The target is a bacterial NIPSNAP domain-containing protein.

Target sequence: MLQTIPGVAALPAAWASLRETTKLPGWGAERASAKETGGKEAEPGQASTAVYELRVYHAYEGKLDDLLRRFREHTVKLFEKHGIKNVAYWVPTDEPLKGKTLIYILEHPSREAATANWQAFRDDPEWQSARDKSEANGKLVEKVDSTFMALTDFSPRVG

Starting minibinder: SLLLRALRSPENRRIFRRVVRKMERLARAEEAGNRAAAASVSFDEDEMPMKMFIEAYLRELAASN

Structure prediction before any mutation:
């Protein structure tokens, strides 16, 4: 089952709202208007299910080693700090991706937690400092791919 | 919402504007069936989390209607 997000052009009012949001003070638009879902507790077997995230970082030419160093020295522990579980990290061994790419898998408690935990990670001054320092001589990562995945029932345990 | 909280930062607002433009380009390319144009849109390390936050926000808006 392929999950796709409707094209943003299919929601013109939503785009207009987003653009107006960029003109507001930084915290004036927060809303707690979401009605709780009627007190519905998640069914015991339907509570947050762990999800995995496949990440592919495409480094700029000559920047992979700096990227790996930042992960080794900072990013891996900062993920753990924010509830983002490290599963494994790989680099391709064959061309054309050799020397250009970092591939890794993360585990999140749920899809909703993933979004929240990425926010917390991104807003962490410790991460911001590490990122800025690592990029003093130029950005390291040209492109990031992210795919959220569920473990199949025939898979060995991960991690 | 998590997006609106993120937008309290001026740096995040700059990234947000750039990502919205990219997402609009991507949406137009996809609606036009222009695969080359769609493939030319990419998101870097600062942009990908923002894209995720925007997608979550848009999903909330669609669900609220």
């Amino acid at each position: 089952m392929l999950q796709t997000i409707p094209g943003v052009a299919a929601l013109p009012a939503a785009w207009a709202s987003l653009r107006e949001t960029t003109k507001l003070p930084g915290w004036g638009a927060e809303r707690a208007s979401a009605k709780e879902t009627g007190g519905k507790e998640a069914e015991p077997g339907q509570a947050s299910t762990a999800v995995y995230e496949l990440r592919v970082y495409h480094a700029y030419e000559g920047k992979l080693d700096d990227l790996l160093r930042r992960f080794r020295e900072h990013t891996v522990k900062l993920f753990e700090k924010h509830g983002i579980k490290n599963v494994a990290y790989w680099v391709p061994t064959d061309e054309p991706l050799k020397g250009k790419t970092l591939i890794y898998i993360l585990e999140h408690p749920s899809r909703e937690a993933a979004t929240a935990n990425w926010q917390a990670f991104r807003d962490d001054p410790e991460w911001q400092s590490a990122r800025d320092k690592s990029e003093a001589n130029g950005k390291l990562v040209e492109k990031v791919d992210s795919t959220f995945m569920a473990l199949t029932d025939f898979s060995p345990r991960v991690g | 919402s998590l997006l609106l909280r993120a937008l309290r930062s001026p740096e995040n607002r700059r990234i947000f504007r750039r990502v919205v433009r990219k997402m609009e380009r991507l949406a137009r390319a996809e609606e036009a069936g222009n695969r080359a144009a769609a493939a030319s849109v990419s998101f870097d390390e600062d942009e990908m989390p923002m894209k995720m936050f925007i997608e979550a926000y848009l999903r909330e808006l669609a669900a609220s209607n």

Every structure and every change in binding described here is a prediction, not a measurement.

## Mutant 1: Ser42

Valine in place of Ser42, in a binder loop, ranks worse than the starting design, which remains the incumbent. The serine rests against the target's Lys143, while the mutant has no reliably modelled position on the target. That leaves no new contacts to explain the setback.

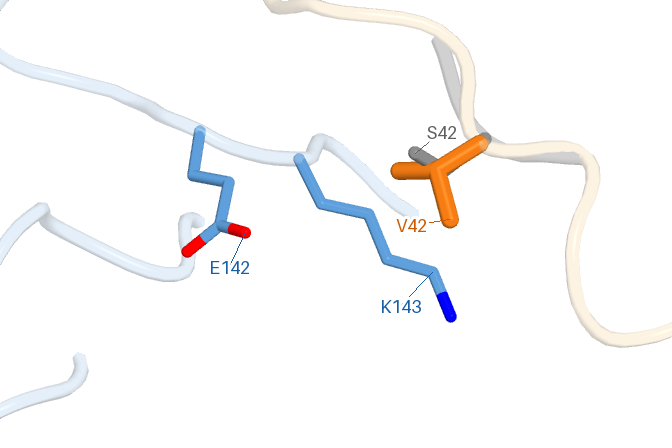
Valine in place of Ser42, overlaid on the incumbent's pose, with the old side chain gray, the new one orange and the target's Glu142 and Lys143 blue. These views use one predicted model apiece and draw its polar contacts as dashes; the text counts only contacts that most of the models share.

## Mutant 2: Arg8 and Glu24

Lysine in place of Arg8 and arginine in place of Glu24 are predicted to be tolerated, without displacing the incumbent. Position 8, in helix 1, hardly engages the target with either side chain. In helix 2, Arg24 gives up a salt bridge to the target's Arg19 but still leans on its Trp15. Either the bridge is dispensable or new packing by the binder's Leu7, Tyr57 and Leu61 compensates.

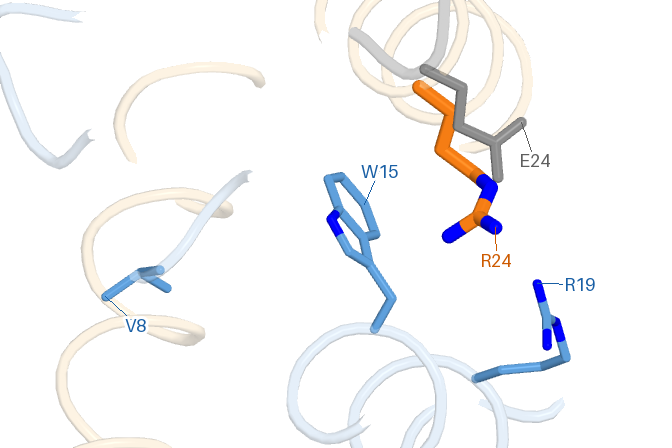
Arginine in place of Glu24, with the target's Val8, Trp15 and Arg19.

## Mutant 3: Asn12

Tyrosine in place of Asn12 is predicted to diminish binding and is dropped. The asparagine, in helix 2, forms a hydrogen bond with the target's Arg122. The mutant yields no convincing complex, perhaps because a bulky ring fits poorly where a small amide sat.

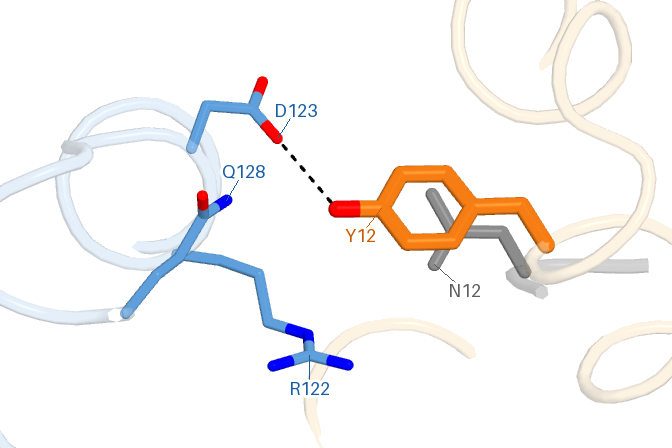
Tyrosine in place of Asn12, near the target's Arg122, Asp123 and Gln128.

## Mutant 4: Glu31 and Met48

Isoleucine in place of Glu31, together with lysine in place of Met48, is disfavored by the calculation. Glu31 in helix 2 has no lasting partner on the target, whereas Met48 in helix 4 lies against the target's Val144. Putting a charge into that hydrophobic contact is the likelier problem, though the mutant cannot be placed reliably and neither mutation is tested alone.

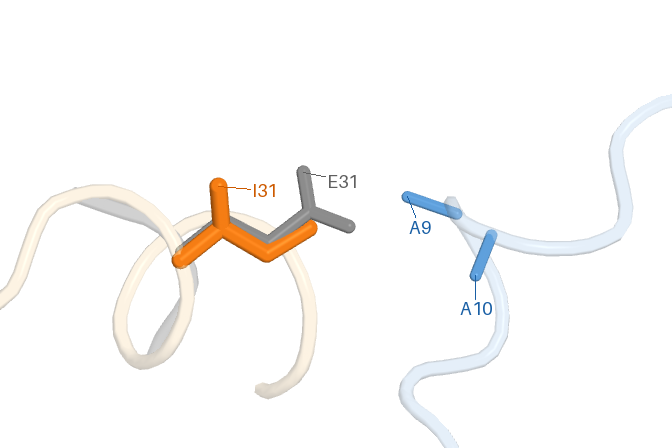
Isoleucine in place of Glu31, overlaid on the incumbent's pose beside the target's Ala9 and Ala10.

## Mutant 5: Arg13 and Leu61

With aspartate in place of Arg13 and isoleucine in place of Leu61, predicted affinity is lower. Arg13 in helix 2 makes no consistent contact, and Leu61 in helix 4 meets the target's Ala14. The mutant's placement is uncertain, so contacts explain little, although both new residues generally suit helices less well than the originals.

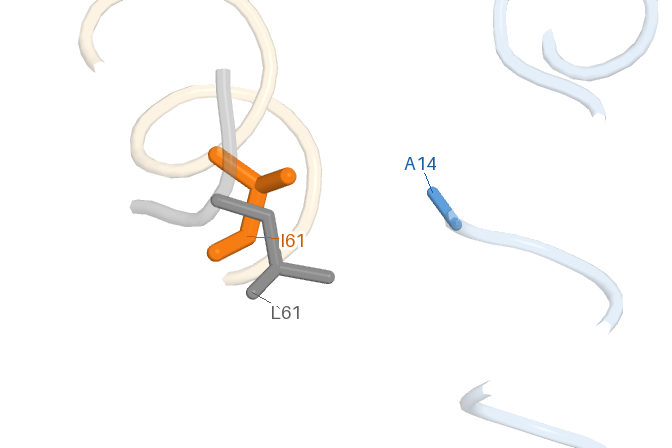
Isoleucine in place of Leu61, superimposed on the incumbent's pose next to the target's Ala14.

## Mutant 6: Met48

Arginine in place of Met48 is predicted to be damaging. No dependable complex emerges, and this time a single mutation is responsible. Methionine offers the target's Val144 a flexible, nonpolar surface, while arginine probably brings a charge that is costly to bury there.

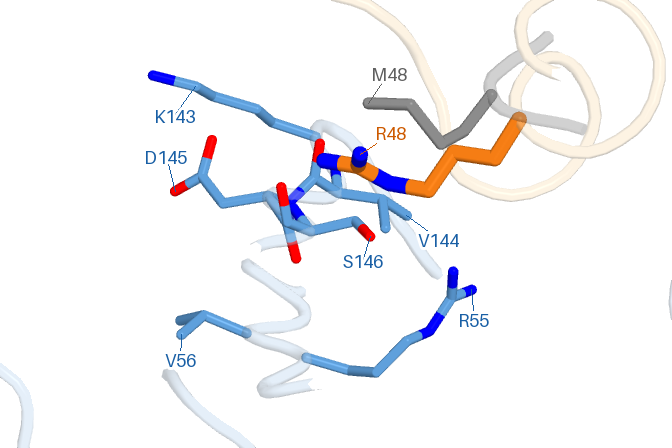
Arginine in place of Met48, overlaid on the incumbent's pose among target residues including Arg55, Val144, Asp145 and Ser146.

## Mutant 7: Glu24 and Ser42

Asparagine in place of Glu24, paired with lysine in place of Ser42, ranks worse. The model cannot settle on a bound arrangement. Asparagine may be too short to cover the target's Trp15 as glutamate and arginine do, or the new lysine may be repelled by the target's Lys143.

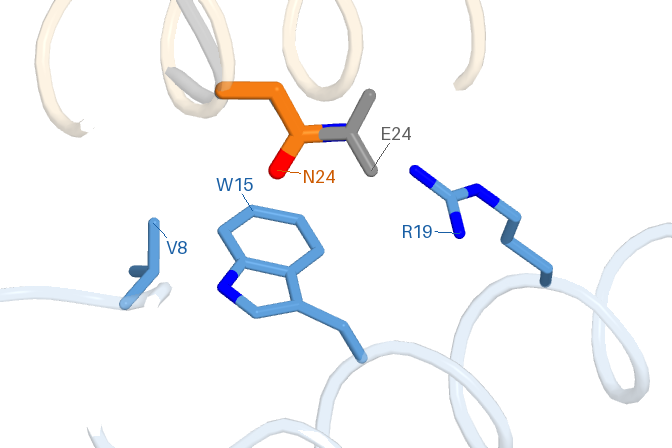
Asparagine in place of Glu24, laid over the incumbent's pose with the target's Val8, Trp15 and Arg19.

## Mutant 8: Leu7 and Met48

Serine in place of Leu7 and glycine in place of Met48 are together predicted to diminish binding. Leu7 in helix 1 only grazes the target's Thr21, so suspicion falls mainly on the glycine, which has no side chain to offer the target's Val144 and could loosen helix 4. There is no trustworthy complex to confirm this.

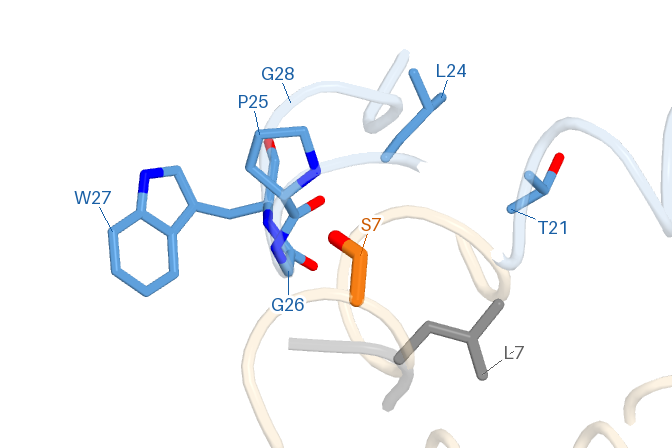
Serine in place of Leu7, overlaid on the incumbent's pose near target residues including Thr21 and Trp27.

## Mutant 9: Leu2

Isoleucine in place of Leu2 leaves predicted affinity about the same, so the incumbent stays. From helix 1, Ile2 keeps the contacts with the target's Thr115 and Ala116 and also reaches its Gln119. Either branched hydrophobic side chain seems to serve this patch.

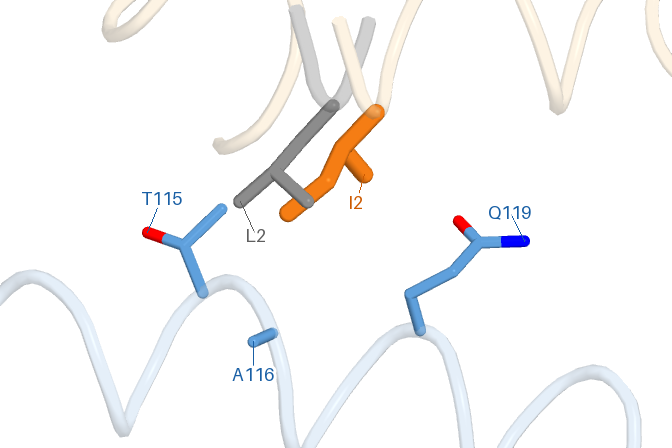
Isoleucine in place of Leu2, with the target's Thr115, Ala116 and Gln119.

## Mutant 10: Arg17

Glutamine in place of Arg17 ranks about level with the incumbent and is not kept. A glancing contact between this helix 2 position and the target's Thr22 disappears. The binder also shifts, losing its Leu2 packing and the salt bridge from its Asp46 to the target's Lys139, which suggests that neither is essential.

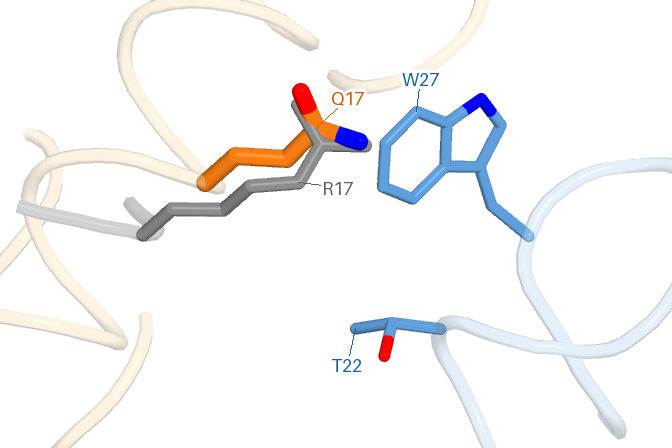
Glutamine in place of Arg17, near the target's Thr22 and Trp27.

## Mutant 11: Ala6, Leu7 and Glu55

This mutant has valine in place of Ala6, valine in place of Leu7 and leucine in place of Glu55, and the calculation disfavors it. All three original residues merely brush the target, and the mutant has no well-defined placement, so contacts offer no explanation. Adjacent valines, which branch close to the backbone, might destabilize helix 1.

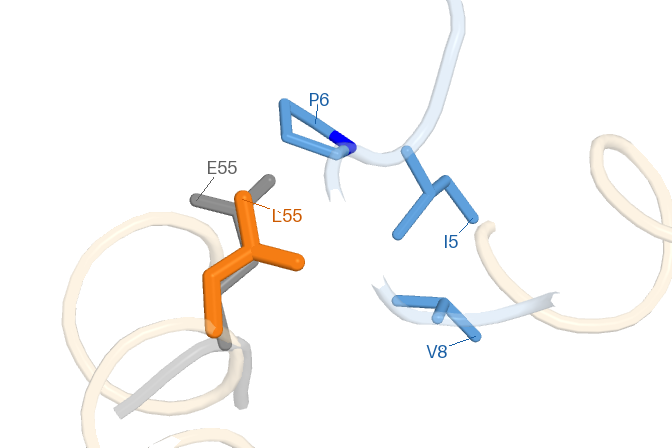
Leucine in place of Glu55, with the target's Ile5, Pro6 and Val8.

## Mutant 12: Leu2, Phe53 and Glu55

Combining arginine in place of Leu2, leucine in place of Phe53 and methionine in place of Glu55 is predicted to be damaging. In the incumbent, Leu2 and Phe53 both press on the target helix around Thr115, while Glu55 skims the target's Ile5. Without a credible model of the new complex, the blame cannot be assigned to any one mutation.

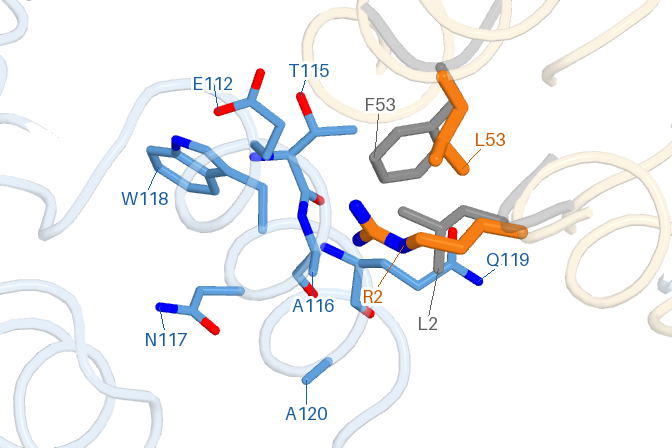
Arginine in place of Leu2 and leucine in place of Phe53, overlaid on the incumbent's pose by target residues including Thr115, Ala116 and Gln119.

## Mutant 13: Ala39, Ser42 and Pro49

Arginine in place of Ala39, valine in place of Ser42 and histidine in place of Pro49 are together predicted to boost binding, and this mutant becomes the incumbent. Position 39 in helix 3 has no stable contact before or after, and Val42 rests on the target's Lys143 as serine did. In helix 4, proline met only the target's Arg122, whereas histidine also reaches its Trp118 and Phe121.

A flat ring beside those aromatic residues is a plausible source of the gain, though no mutant isolates it. Val42 ranked worse alone, so its effect is either outweighed or altered by its companions.

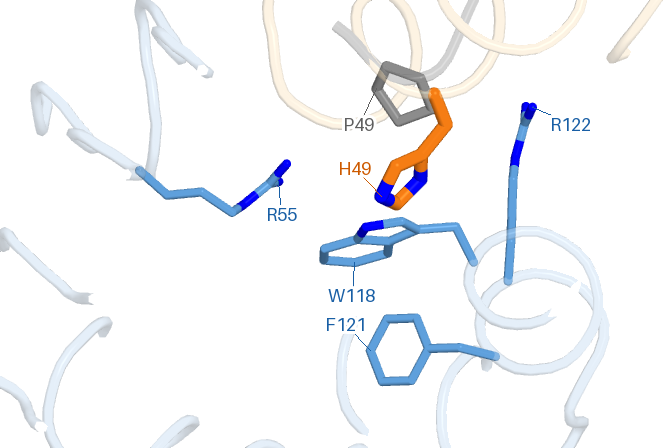
Histidine in place of Pro49, with the target's Arg55, Trp118, Phe121 and Arg122.

## Mutant 14: Phe53

With leucine in place of Phe53 as the only mutation, predicted affinity is far higher, and the mutant takes over as incumbent. The phenylalanine in helix 4 lay against the target's Thr115, Trp118, Gln119 and Arg122, while leucine just brushes Thr115 and Gln119. The binder shifts, and its His49 gains packing and a hydrogen bond with the target's Gln119, even as its Asn12 and Glu45 lose hydrogen bonds.

The smaller side chain may let its neighbors seat better. The same leucine was part of the disfavored mutant 12, which shows how little a combined result can say about one mutation.

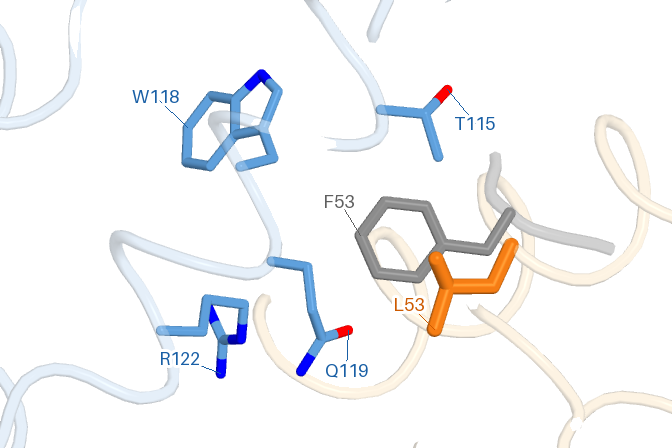
Leucine in place of Phe53, with the target's Thr115, Trp118, Gln119 and Arg122.

## Mutant 15: Arg13 and Phe16

A mutant with phenylalanine in place of Arg13 and aspartate in place of Phe16 ranks far worse. In the incumbent's helix 2, Arg13 now lies on the target's Trp27, and Phe16 covers the target's Leu18 and Thr22. Neither replacement holds a contact, and the binder moves, losing its Leu2 packing too. A short, charged aspartate is probably a poor match for that largely nonpolar surface, though both mutations may contribute.

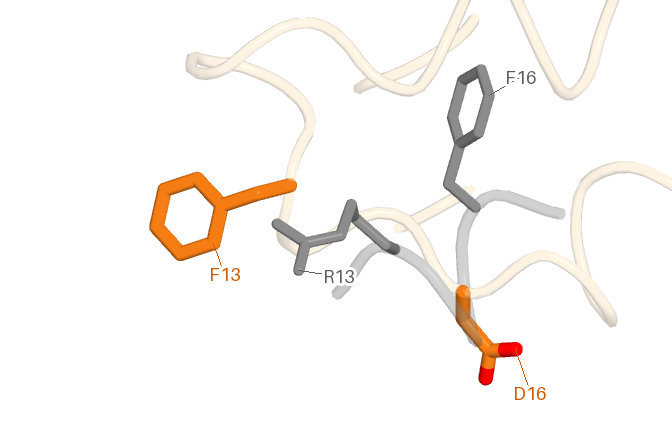
Phenylalanine in place of Arg13 and aspartate in place of Phe16, with the old binder overlaid on the new pose and no target residue near enough to draw.

## Mutant 16: Phe16 and Asp44

Histidine in place of Phe16 and asparagine in place of Asp44 are predicted to be tolerated, leaving the incumbent unchanged. As the binder shifts, His16 leaves the target's Leu18, keeps its Thr22 and forms a hydrogen bond with its Thr21, so a polar ring seems workable here. In the binder loop, Asn44 forfeits a salt bridge to the target's Lys139.

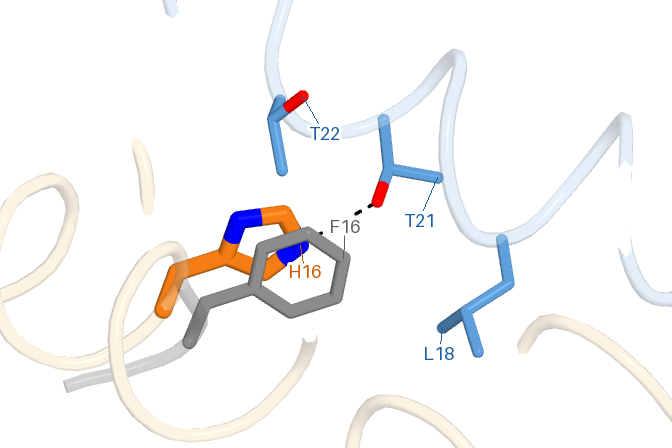
Histidine in place of Phe16, with the target's Leu18, Thr21 and Thr22.

## Mutant 17: Ala6 and Glu47

Serine in place of Ala6 and aspartate in place of Glu47 are predicted to be advantageous, and both pass into the new incumbent. Ala6 in helix 1 only skimmed the target's Gln119, Glu47 in helix 4 had no regular partner, and neither replacement makes a persistent contact. The binder shifts, but the contacts do not explain the gain.

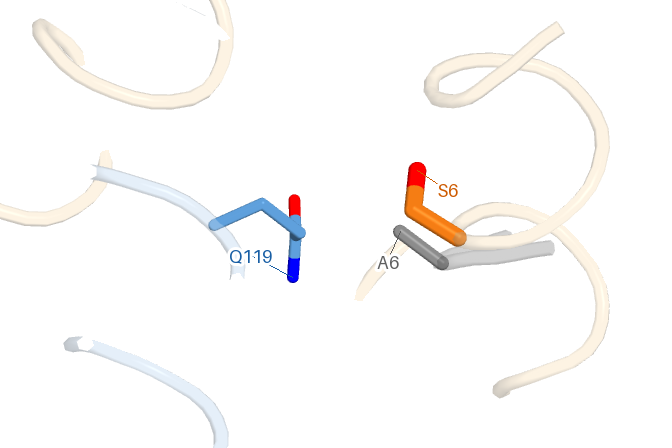
Serine in place of Ala6, near the target's Gln119.

## Mutant 18: Arg17 and Met52

Alanine in place of Arg17 with phenylalanine in place of Met52 gives lower predicted affinity, and the incumbent stands. Position 17 has no firm contact either way. In helix 4, Met52 nestles among the target's Thr115, Trp118 and Phe148, and phenylalanine trades Thr115 for the target's Glu53 and Ser146 as the binder moves. A rigid ring may fit less comfortably than flexible methionine, although the alanine could also matter.

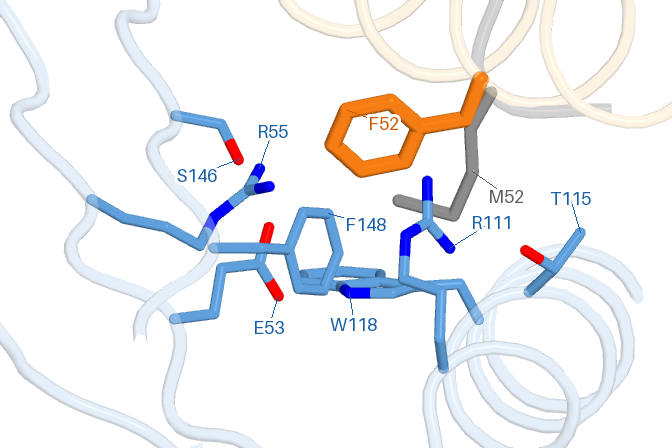
Phenylalanine in place of Met52, among target residues including Glu53, Thr115, Trp118, Ser146 and Phe148.

## Mutant 19: Phe16, Asp44 and Glu45

Methionine in place of Phe16, glutamine in place of Asp44 and lysine in place of Glu45 are strongly disfavored by the calculation. The incumbent's Asp44 and Glu45 form salt bridges with the target's Lys139 and Arg70 respectively, and the mutant finds no reliable placement. Since positions 16 and 44 accepted other mutations, a positive charge facing the target's Arg70 is the leading suspect, though it is not tested alone.

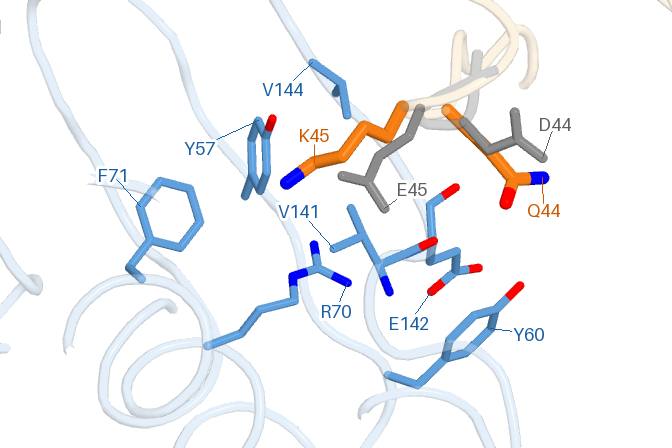
Lysine in place of Glu45 and glutamine in place of Asp44, overlaid on the incumbent's pose near target residues including Tyr57, Arg70, Val141 and Val144.

## What the target wants

The best design overall is mutant 17, which ranks far better than the start and has a confidently predicted interface. It carries Ser6, Arg39, Val42, Asp47, His49 and Leu53.

Final sequence: SLLLRSLRSPENRRIFRRVVRKMERLARAEEAGNRAAARSVVFDEDDMHMKMLIEAYLRELAASN

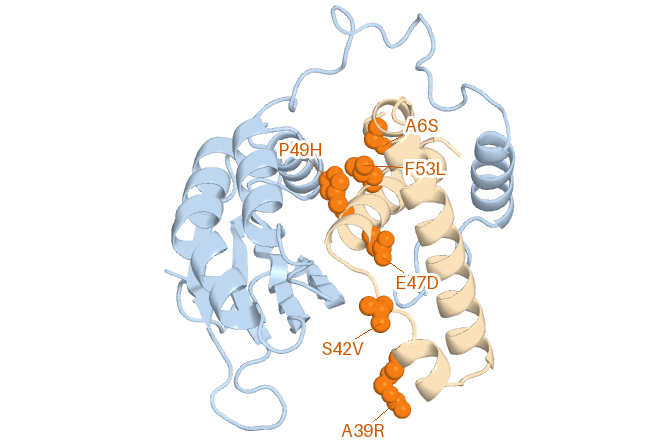
The final complex, with the target pale blue, the binder pale orange and side chains that differ from the start as orange spheres.

The predictions favor a binder whose helix 4 offers flexible, nonpolar side chains: Met48 against the target strand around Val144, and Met52 against the target's Trp118 and Phe148. Histidine at binder position 49 provides both a ring and a hydrogen bond, and alongside it leucine is much preferred to phenylalanine at 53, the only gain traced to a single mutation.

Nearby, the favored design pairs its Asp44, Glu45 and Asp46 with the target's basic Lys139, Arg70, Arg122 and Arg131, while its Phe43 forms a backbone hydrogen bond with the target's Val144. Binder helix 2 covers the target's Trp15, Leu18 and Thr22, apparently best with a ring at 16 and a long side chain at 24, supported by the unmutated Val20 and Met23.

The calculations argue against positive charge at binder position 48 and tyrosine at 12. With less certainty, because the mutations came in combinations, they also discourage glycine at 48, aspartate at 16, lysine at 45 and phenylalanine at 52.